The target is the CRISPR-associated endonuclease Cas2 from Acidithiobacillaceae: MSRLWMICYDINDSRRRRAIEQELQRYGDRVQKSVFECLLNPEQLRALRTNLLLFLDQEHDSIRYYPLCKRCQDKVCWQGIGNRPDTAEWHIM

The starting binder is an antibody Fv: VH: QVQLLESGAELARPGASVKLSCKASGYDSTDERAQWVRQRPGQGLEWIGAIYLPLGITRYSQKFKGKATLTADTSSSTASMQLSSLASEDSAVYYCARGPPGMGYWGQGTSVTVSS VL: DIQMTQSPSSLSASLGGKVTITCKANQDIDDYVAWYQHKPGKGPRLLIYYSDLLASGISSRFSGSGSGRDYSFSISNLEPEDAATYYCLQLYSLPRTFGGGTKLEIK

A model of the two together, with the target as the first chain:
């Protein structure tokens, strides 16, 4: 069962940051400079976390994964440039 | 189908270097990482390190820092590992592994023998 | 570093039987475990990943389970080709670490 994840990161090297962003783009959309919204089932989340380990300097970098339940997804608000989170399942199929 | 073509067996003298290669063949759009694993005679499997081919980003097990150097050629989908300052304890079979989840496809291994 | 304690180190079993191998991590690894079969002269072969998912093309005679720190791998209806050494691998952090291996003999 897929869930929307807000993934936020602070990466202190431009090459590693680019690698992380390339990987995140496979699963979702950039919504802010260092924030992606990704629709992931449990296997996809595990694969993503496994793949990102190569790019993470555990002493200087951080990445956080926030799950959004369906109720929370419907309540997302935004100001400025932005859109409602994309939760359409057909994009995955 | 993905297949891993590892370079052939190596016989080397102490102090020398060897370079092992691992080429993925077949459709490879999702196989952007290569990892290296060692097995010494009578021992288990040891992870050496990994490389992300498109950007050359590497990670090494602490044990192999200074011993192993990973490089890659994305256009040929080839990962390489150079082992330097070879000693008898470096005699082992070296495996290349690629594909999801992390190590889904493995080569048959390259034997490296270090003898005086 | 995460240590994977695999047991037993060897076992012998009869055709058609069932065996179970375990790996215990020294911290929670959230199902980030893979299991491999390794035969001499060949590269390891992925059987199970993320604790309980069967790899593509692998017989359902192989199965995995577990959570937290404790993981198990089983082979049912043993066949002669199952004689091999089996390894668990944690995928939770770097460096990647394998269990010590289990040599399975079929008598």
């Amino acid at each position: 069962m897929s869930r929307l994840w807000m993934i936020c990161y602070d990466i202190n090297d431009s090459r590693r940051r680019r690698a992380i962003e390339q990987e995140l783009q496979r699963y979702g959309d950039r919504v802010q400079k260092s924030v992606f919204e990704c629709l992931l089932n449990p296997e996809q989340l595990r694969a993503l976390r496994t793949n990102l380990l190569l790019f993470l300097d555990q002493e200087h970098d951080s990445i956080r994964y926030y799950p959004l339940c369906k109720r929370c997804q419907d309540k997302v608000c935004w100001q400025g440039i932005g859109n409602r989170p994309d939760t359409a399942e057909w994009h995955i199929m | 189908q993905v297949q891993l073509l590892e370079s052939g067996a190596e016989l080397a003298r102490p102090g020398a270097s060897v370079k092992l290669s691992c080429k993925a063949s077949g459709y490879d759009s999702t196989d952007e990482r290569a990892q290296w694993v060692r097995q010494r005679p009578g021992q288990g499997l040891e992870w050496i390190g990994a490389i992300y081919l498109p950007l050359g980003i590497t990670r090494y097990s602490q044990k192999f820092k200074g011993k192993a150097t990973l490089t890659a050629d994305t256009s040929s989908s080839t990962a390489s590992m150079q082992l330097s300052s070879l000693a008898s304890e470096d005699s082992a079979v070296y495996y290349c592994a690629r594909g999801p989840p992390g190590m889904g496809y493995w080569g048959q291994g390259t034997s490296v023998t270090v003898s005086s | 570093d995460i240590q994977m304690t695999q047991s037993p180190s060897s076992l012998s079993a009869s055709l058609g039987g069932k065996v179970t191998i375990t790996c215990k991590a020294n911290q929670d690894i959230d199902d980030y475990v893979a299991w491999y079969q390794h035969k001499p002269g060949k590269g390891p072969r992925l059987l199970i990943y993320y604790s309980d998912l069967l790899a593509s093309g692998i017989s359902s005679r192989f199965s995995g389970s577990g959570s937290g720190r404790d993981y198990s791998f089983s082979i049912s209806n043993l066949e002669p080709e199952d004689a091999a050494t089996y390894y668990c691998l944690q995928l939770y952090s770097l460096p990647r670490t394998f269990g010590g291996g289990t040599k399975l003999e079929i008598k």

The site is mostly helical, combining a hydrophobic patch (Ala19, Leu53, Leu54, Phe55) with charged residues such as Arg15, Glu23, Arg26, Glu43 and Arg46. Binder residues are marked HC (heavy chain) or LC (light chain) and numbered sequentially along each chain; unmarked residues belong to the target. All structures and outcomes are computed, not measured. Each variant is compared with the baseline, the best design so far.

## Variant 1: HC Glu32 and LC Asp31

With lysine in place of HC Glu32 and asparagine in place of LC Asp31, predicted binding is weaker. The original acids form salt bridges with Arg26 and Arg46, respectively, and the variant has no reliable pose. Lysine may repel Arg26, but neither mutation is tested alone.

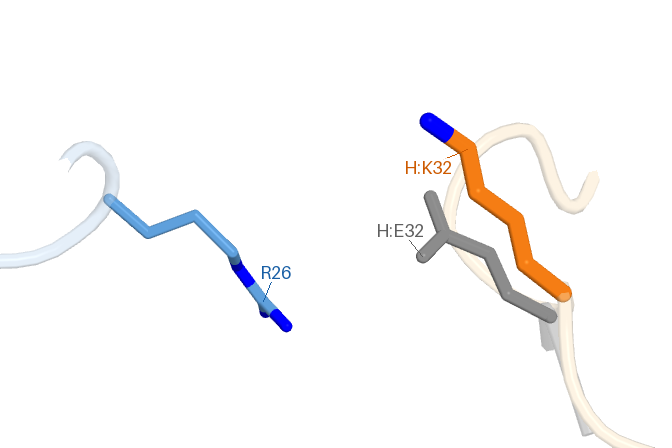
Lysine in place of HC Glu32 near Arg26, with the old side chain gray, the new one orange and the target blue. The close-ups each come from a single predicted structure, whose polar contacts are dashed; some don't hold up in repeat predictions, and the text doesn't count them.

## Variant 2: LC Leu94 and LC Arg96

Glycine in place of LC Leu94 and glutamate in place of LC Arg96 leave the baseline the better predicted binder. Packing on Leu53 and a hydrogen bond to the Thr50 backbone disappear, and the pose changes. Together, these CDR-L3 side chains may help orient the antibody.

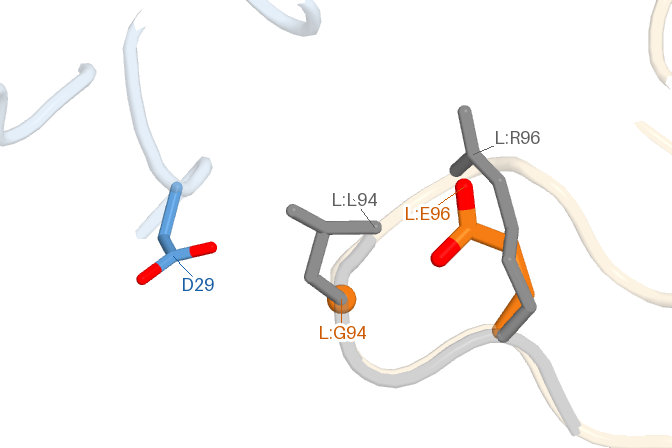
Glycine in place of LC Leu94 and glutamate in place of LC Arg96, with target Asp29 and the old binder laid onto the new pose.

## Variant 3: HC Tyr52

Lysine in place of HC Tyr52 shifts predicted binding sharply downward. The tyrosine packs against Ala19 and Phe55 and hydrogen-bonds to Gln22; with lysine, the antibody cannot be placed reliably. A flexible, charged chain probably substitutes poorly for a ring on this nonpolar surface.

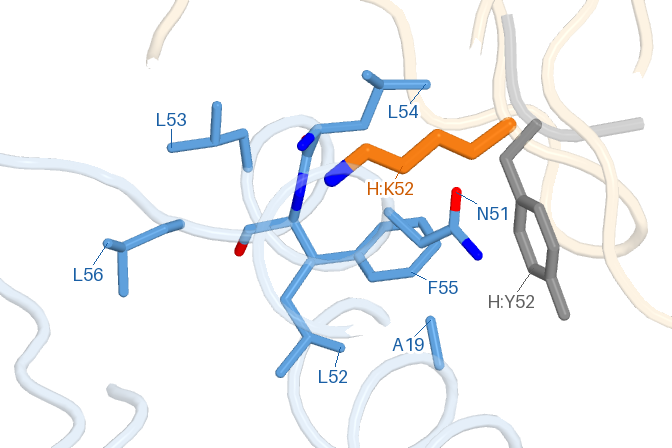
Lysine in place of HC Tyr52, laid onto the baseline pose near Ala19, Leu54 and Phe55.

## Variant 4: HC Ser29 and LC Ser93

Leucine in place of HC Ser29 and glycine in place of LC Ser93 make predicted binding weaker. HC position 29 has no persistent target contact either way, and LC position 93 still grazes Leu53. LC Tyr32 loses its hydrogen bond to Arg49, but the contacts offer no clear explanation.

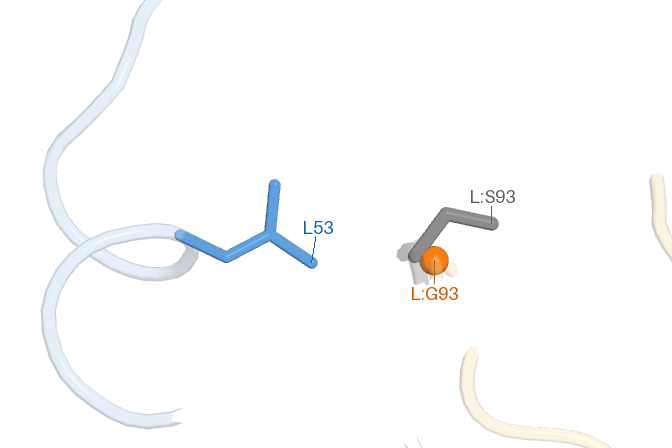
Glycine in place of LC Ser93, beside Leu53.

## Variant 5: HC Arg33 and HC Leu55

With isoleucine in place of HC Arg33 and glycine in place of HC Leu55, modelled binding is weaker. Isoleucine packs on Asn51 and Leu54 but lacks the arginine's salt bridge to Glu23 and contact with Phe55. Glycine keeps the backbone hydrogen bond to Arg15 but gives up packing on Arg15 and Ala19. Either loss could outweigh a new backbone hydrogen bond between HC Thr30 and Arg26.

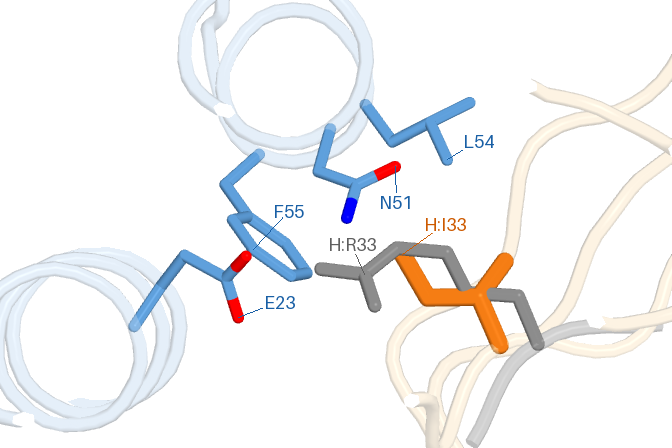
Isoleucine in place of HC Arg33, with Glu23, Asn51, Leu54 and Phe55.

## Variant 6: LC Tyr50

If arginine goes in place of LC Tyr50, the baseline is predicted to be much the better binder. The tyrosine lies against Arg46 and Ala47 and hydrogen-bonds to Thr50 and the Ala47 backbone. Arginine yields no dependable pose, plausibly because it removes the ring and brings positive charge beside Arg46.

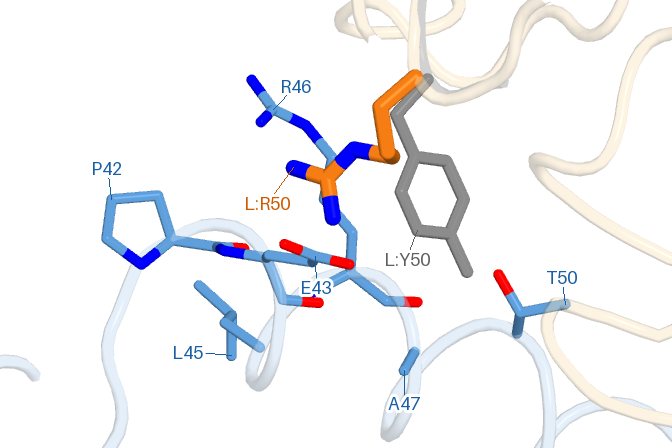
Arginine in place of LC Tyr50, laid onto the baseline pose near Glu43, Arg46, Ala47 and Thr50.

## Variant 7: HC Thr30 and LC Leu94

Asparagine in place of HC Thr30 and phenylalanine in place of LC Leu94 leave predicted binding about where it was. Asparagine packs on Arg26, which threonine only brushes, and phenylalanine reaches Leu54 as well as Leu53. LC Arg96 loses its hydrogen bond to the Thr50 backbone, so gains and losses may cancel. The mutations are not kept.

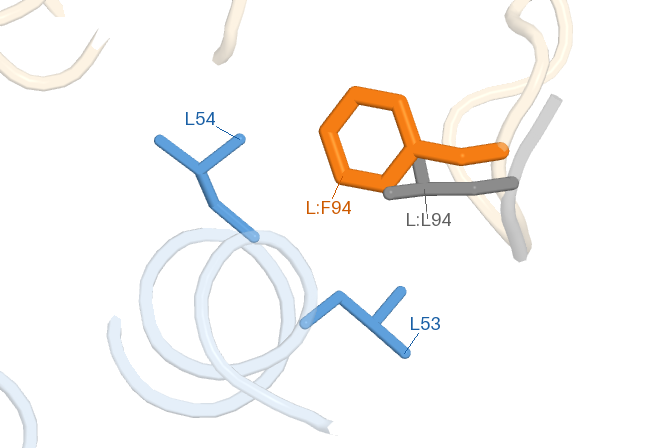
Phenylalanine in place of LC Leu94, with Leu53 and Leu54.

## Variant 8: LC Leu91 and LC Ser93

Threonine in place of LC Leu91 and alanine in place of LC Ser93 make predicted binding much weaker. Both original residues lightly touch Leu53, and the leucine also Thr50, yet the variant's pose is uncertain. Such slight contacts do not explain the loss; CDR-L3 may change shape.

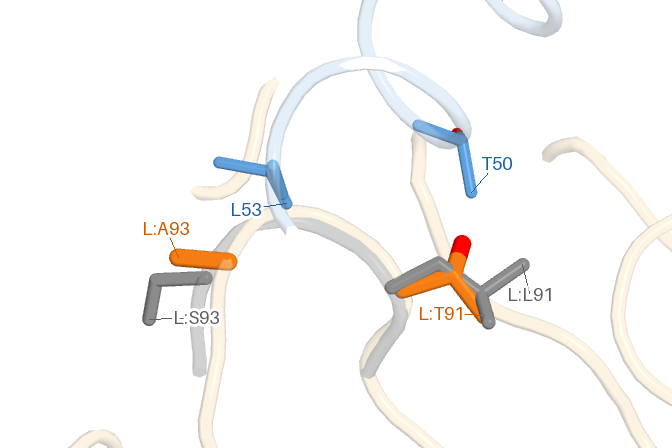
Threonine in place of LC Leu91 and alanine in place of LC Ser93, laid onto the baseline pose near Thr50 and Leu53.

## Variant 9: HC Ile51 and LC Leu91

With proline in place of HC Ile51 and glutamine in place of LC Leu91, computed binding is far weaker. The isoleucine only skims Leu54, and the leucine Thr50 and Leu53, but no reliable pose remains. Proline may distort CDR-H2, or LC position 91 may need a hydrophobic residue, which would also fit variant 8.

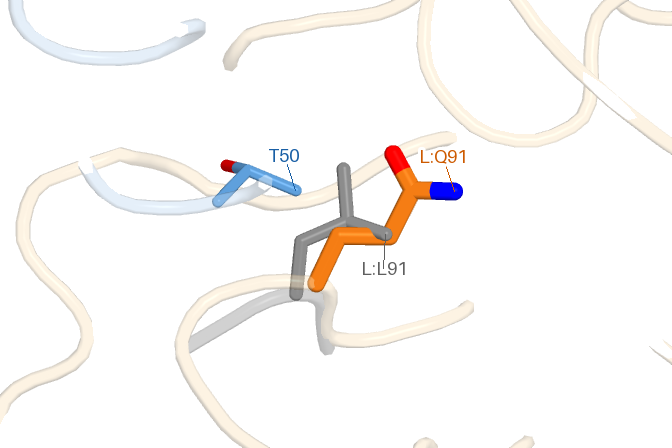
Glutamine in place of LC Leu91, laid onto the baseline pose near Thr50.

## Variant 10: LC Asp31

With glycine in place of LC Asp31, the variant is predicted to outperform the baseline. A backbone hydrogen bond to Arg46 replaces the aspartate's packing and salt bridge there. The HC Glu32 salt bridge to Arg26 also disappears, as do the bonds from LC Asp30 and LC Tyr32 to Arg49. The contacts alone do not explain the gain, though glycine may let CDR-L1 settle more easily, and exposed salt bridges often contribute little. This becomes the baseline.

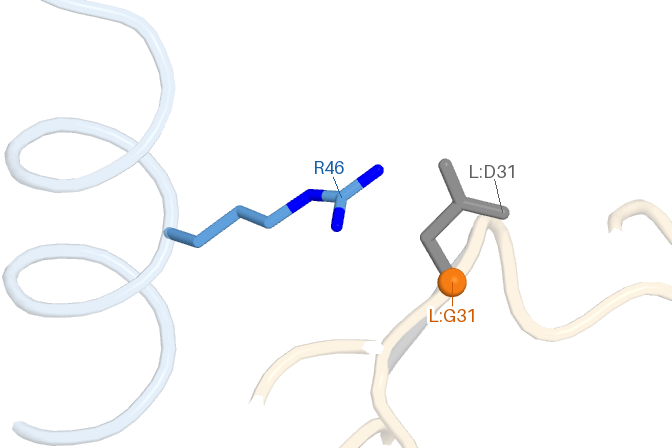
Glycine in place of LC Asp31, beside Arg46.

## Variant 11: LC Val33

Isoleucine in place of LC Val33 leaves predicted binding essentially unchanged. Neither residue holds a target contact. LC Asp30 and LC Tyr32 regain their bonds to Arg49, suggesting that these add little. The baseline stays.

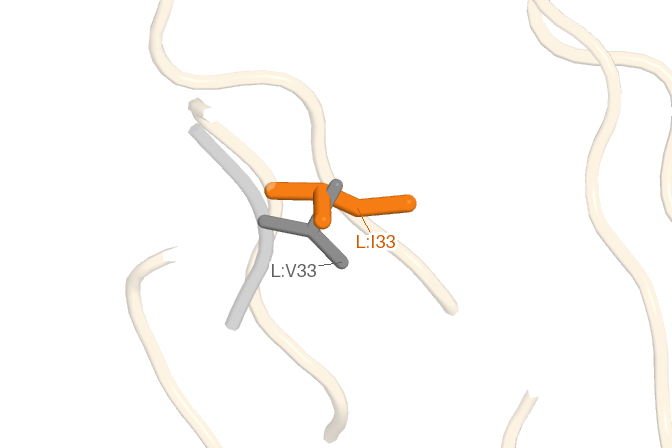
Isoleucine in place of LC Val33, with no target residue close enough to draw.

## Variant 12: HC Gly102 and LC Tyr49

Isoleucine in place of HC Gly102 and leucine in place of LC Tyr49 make predicted binding stronger. Isoleucine packs on Thr50, where glycine has no lasting contact, and HC Ala50 packs on Leu54. Leucine gives up the tyrosine's packing and hydrogen bond with Glu43, and LC Gly31 loses its bond to Arg46. Added nonpolar packing may outweigh these losses, although neither mutation is isolated. Both are carried forward.

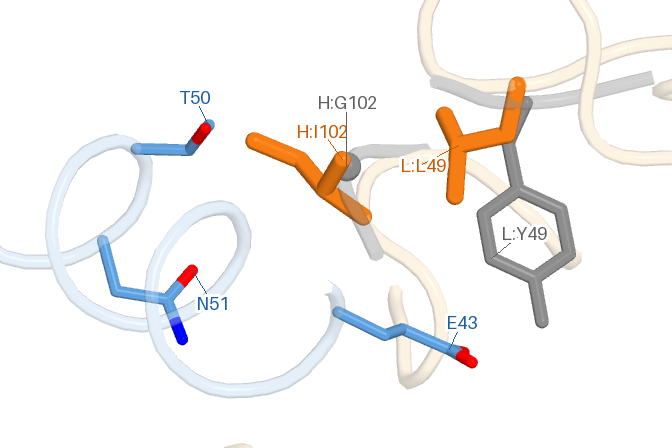
Isoleucine in place of HC Gly102 and leucine in place of LC Tyr49, with Glu43, Thr50 and Asn51.

## Variant 13: HC Tyr52 and LC Gly31

With glycine in place of HC Tyr52 and aspartate in place of LC Gly31, predicted binding is much weaker, and the pose becomes uncertain. The ring that contacts Ala19, Gln22 and Phe55 is gone, and the aspartate near Arg46 reverses an earlier gain. Variant 3 suggests that losing the ring matters more.

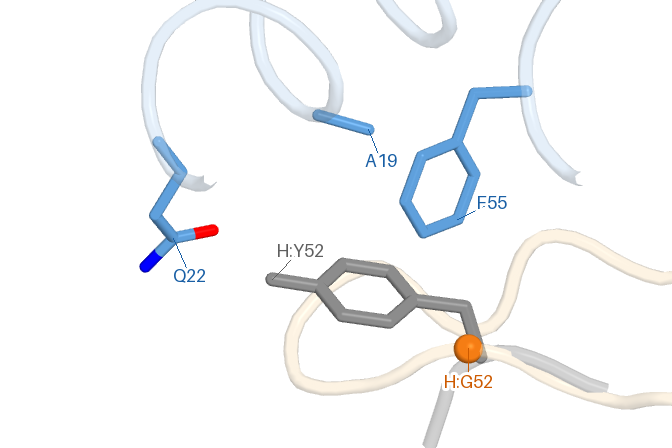
Glycine in place of HC Tyr52, with Ala19, Gln22 and Phe55.

## Variant 14: HC Arg33 and HC Leu55

Histidine in place of HC Arg33 and lysine in place of HC Leu55 leave the baseline by far the better predicted binder. Histidine keeps the packing on Asn51, Leu54 and Phe55 but not the salt bridge to Glu23. Lysine loses the backbone hydrogen bond to Arg15 and lies against Arg15, Arg18 and Ala19, where like charges may repel. New packing of LC Leu91 on Thr50 does not compensate.

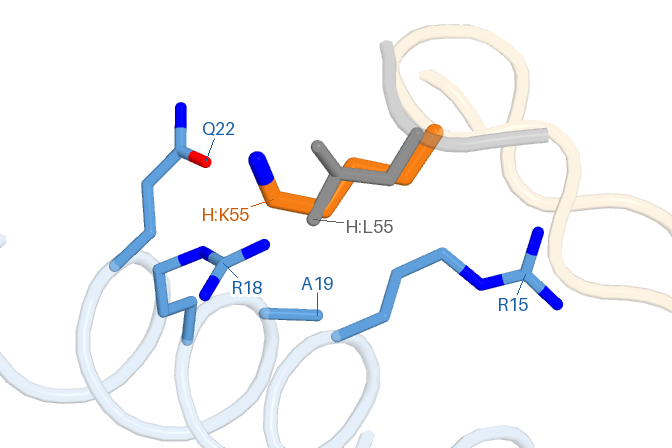
Lysine in place of HC Leu55, with Arg15, Arg18, Ala19 and Gln22.

## Variant 15: HC Leu55

Glycine in place of HC Leu55, on its own, lowers predicted binding greatly. The backbone hydrogen bond to Arg15 survives, but packing on Arg18 and Ala19 is lost. The leucine side chain therefore appears important, probably covering the alanine and the nonpolar stem of the arginine.

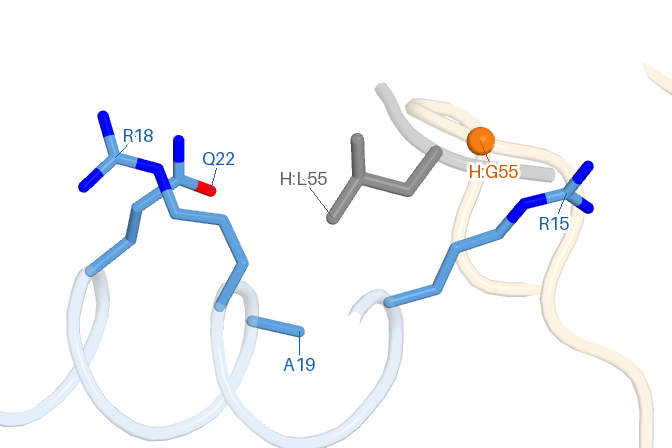
Glycine in place of HC Leu55, with Arg15, Arg18, Ala19 and Gln22.

## Variant 16: HC Thr30 and HC Tyr52

Aspartate in place of HC Thr30 and histidine in place of HC Tyr52 make modelled binding weaker. Aspartate loses the threonine's backbone hydrogen bond to Arg26. Histidine retains Phe55 but not Ala19 or Gln22, while HC Ala50 and LC Leu94 stop packing on Leu54. The smaller ring may only partly fill the tyrosine's role.

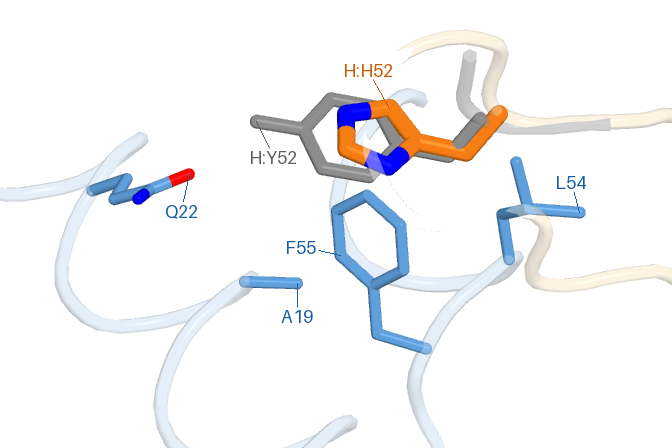
Histidine in place of HC Tyr52, with Ala19, Gln22, Leu54 and Phe55.

## Variant 17: HC Ile57

With glutamate in place of HC Ile57, predicted binding is far weaker. The isoleucine packs on Arg15, Arg16 and Phe55, whereas glutamate gives no trustworthy pose. Despite the arginines, this position seems to need a hydrophobic residue, probably to meet their aliphatic stems and the phenylalanine ring.

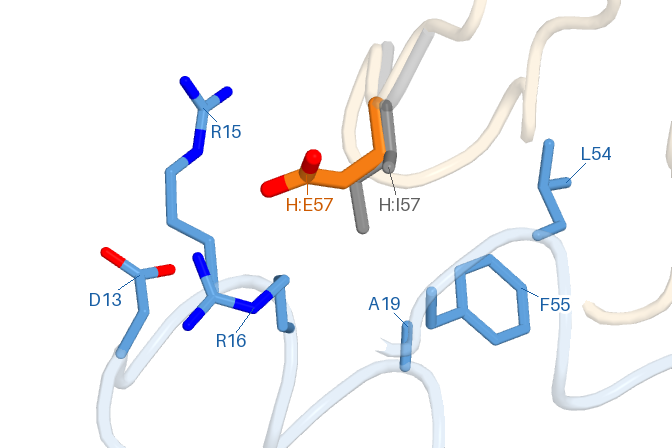
Glutamate in place of HC Ile57, laid onto the baseline pose near Asp13, Arg15, Arg16 and Phe55.

## Variant 18: LC Tyr50 and LC Asp52

With tryptophan in place of LC Tyr50 and asparagine in place of LC Asp52, the variant is expected to outperform the baseline. Tryptophan keeps the packing on Arg46 and Ala47 and the backbone hydrogen bond to Arg46, and it reaches Glu43, though the hydrogen bond to Thr50 is lost. LC Leu91 gains packing and a backbone hydrogen bond with Thr50. LC position 52 stays out of steady contact, so the larger ring is the likelier cause, but this is not tested separately. Both mutations are kept.

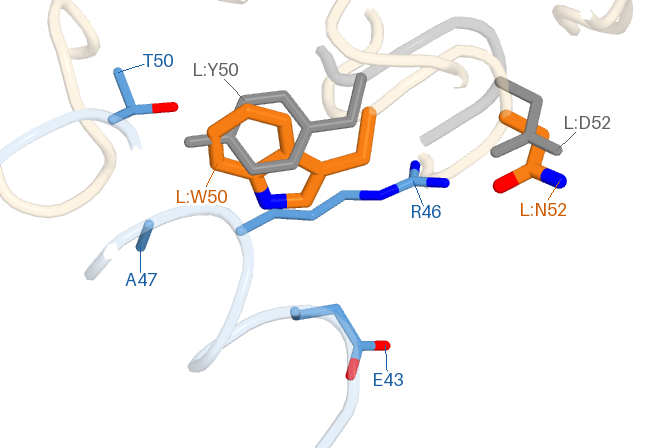
Tryptophan in place of LC Tyr50 and asparagine in place of LC Asp52, with Glu43, Arg46, Ala47 and Thr50.

## The resulting design

Variant 18 is the best design overall, carrying HC Ile102, LC Gly31, LC Leu49, LC Trp50 and LC Asn52. Its interface is confidently modelled, and its predicted binding is far stronger than at the start.

Its sequence is: VH: QVQLLESGAELARPGASVKLSCKASGYDSTDERAQWVRQRPGQGLEWIGAIYLPLGITRYSQKFKGKATLTADTSSSTASMQLSSLASEDSAVYYCARGPPIMGYWGQGTSVTVSS VL: DIQMTQSPSSLSASLGGKVTITCKANQDIDGYVAWYQHKPGKGPRLLILWSNLLASGISSRFSGSGSGRDYSFSISNLEPEDAATYYCLQLYSLPRTFGGGTKLEIK

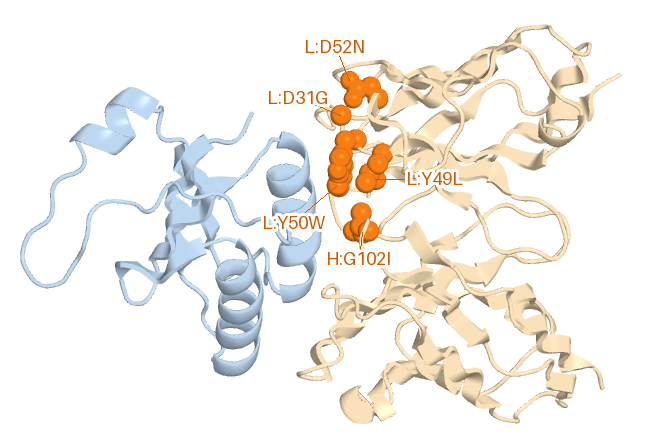
The final complex, with the target pale blue, the binder pale orange and side chains that differ from the start as orange spheres.

## What the target wants

The predictions favor close hydrophobic and aromatic packing along the helices. CDR-H2 carries much of it, with HC Tyr52 against Ala19, Gln22 and Phe55, and aliphatic HC Leu55 and HC Ile57 beside Arg15. HC Arg33 pairs with Glu23, and HC Arg59 hydrogen-bonds to the backbone around Leu54, although the latter is never varied.

Toward the other end of the site, the favored design puts a large aromatic at LC position 50 over Arg46 and Ala47, with glycine preferred to aspartate at LC position 31. HC Ile102 and LC Leu91 supply nonpolar contact at Thr50, LC Arg96 bonds to its backbone, and LC Leu94 covers Leu53 and Leu54.

The predictions disfavor shrinking HC Tyr52 or HC Leu55, and placing charge at HC positions 52, 55 and 57 or LC position 50. The target's arginines do not necessarily call for acidic partners: salt bridges to Arg26, Arg46 and Arg49 appear dispensable, while covering the site's nonpolar surface appears to matter more.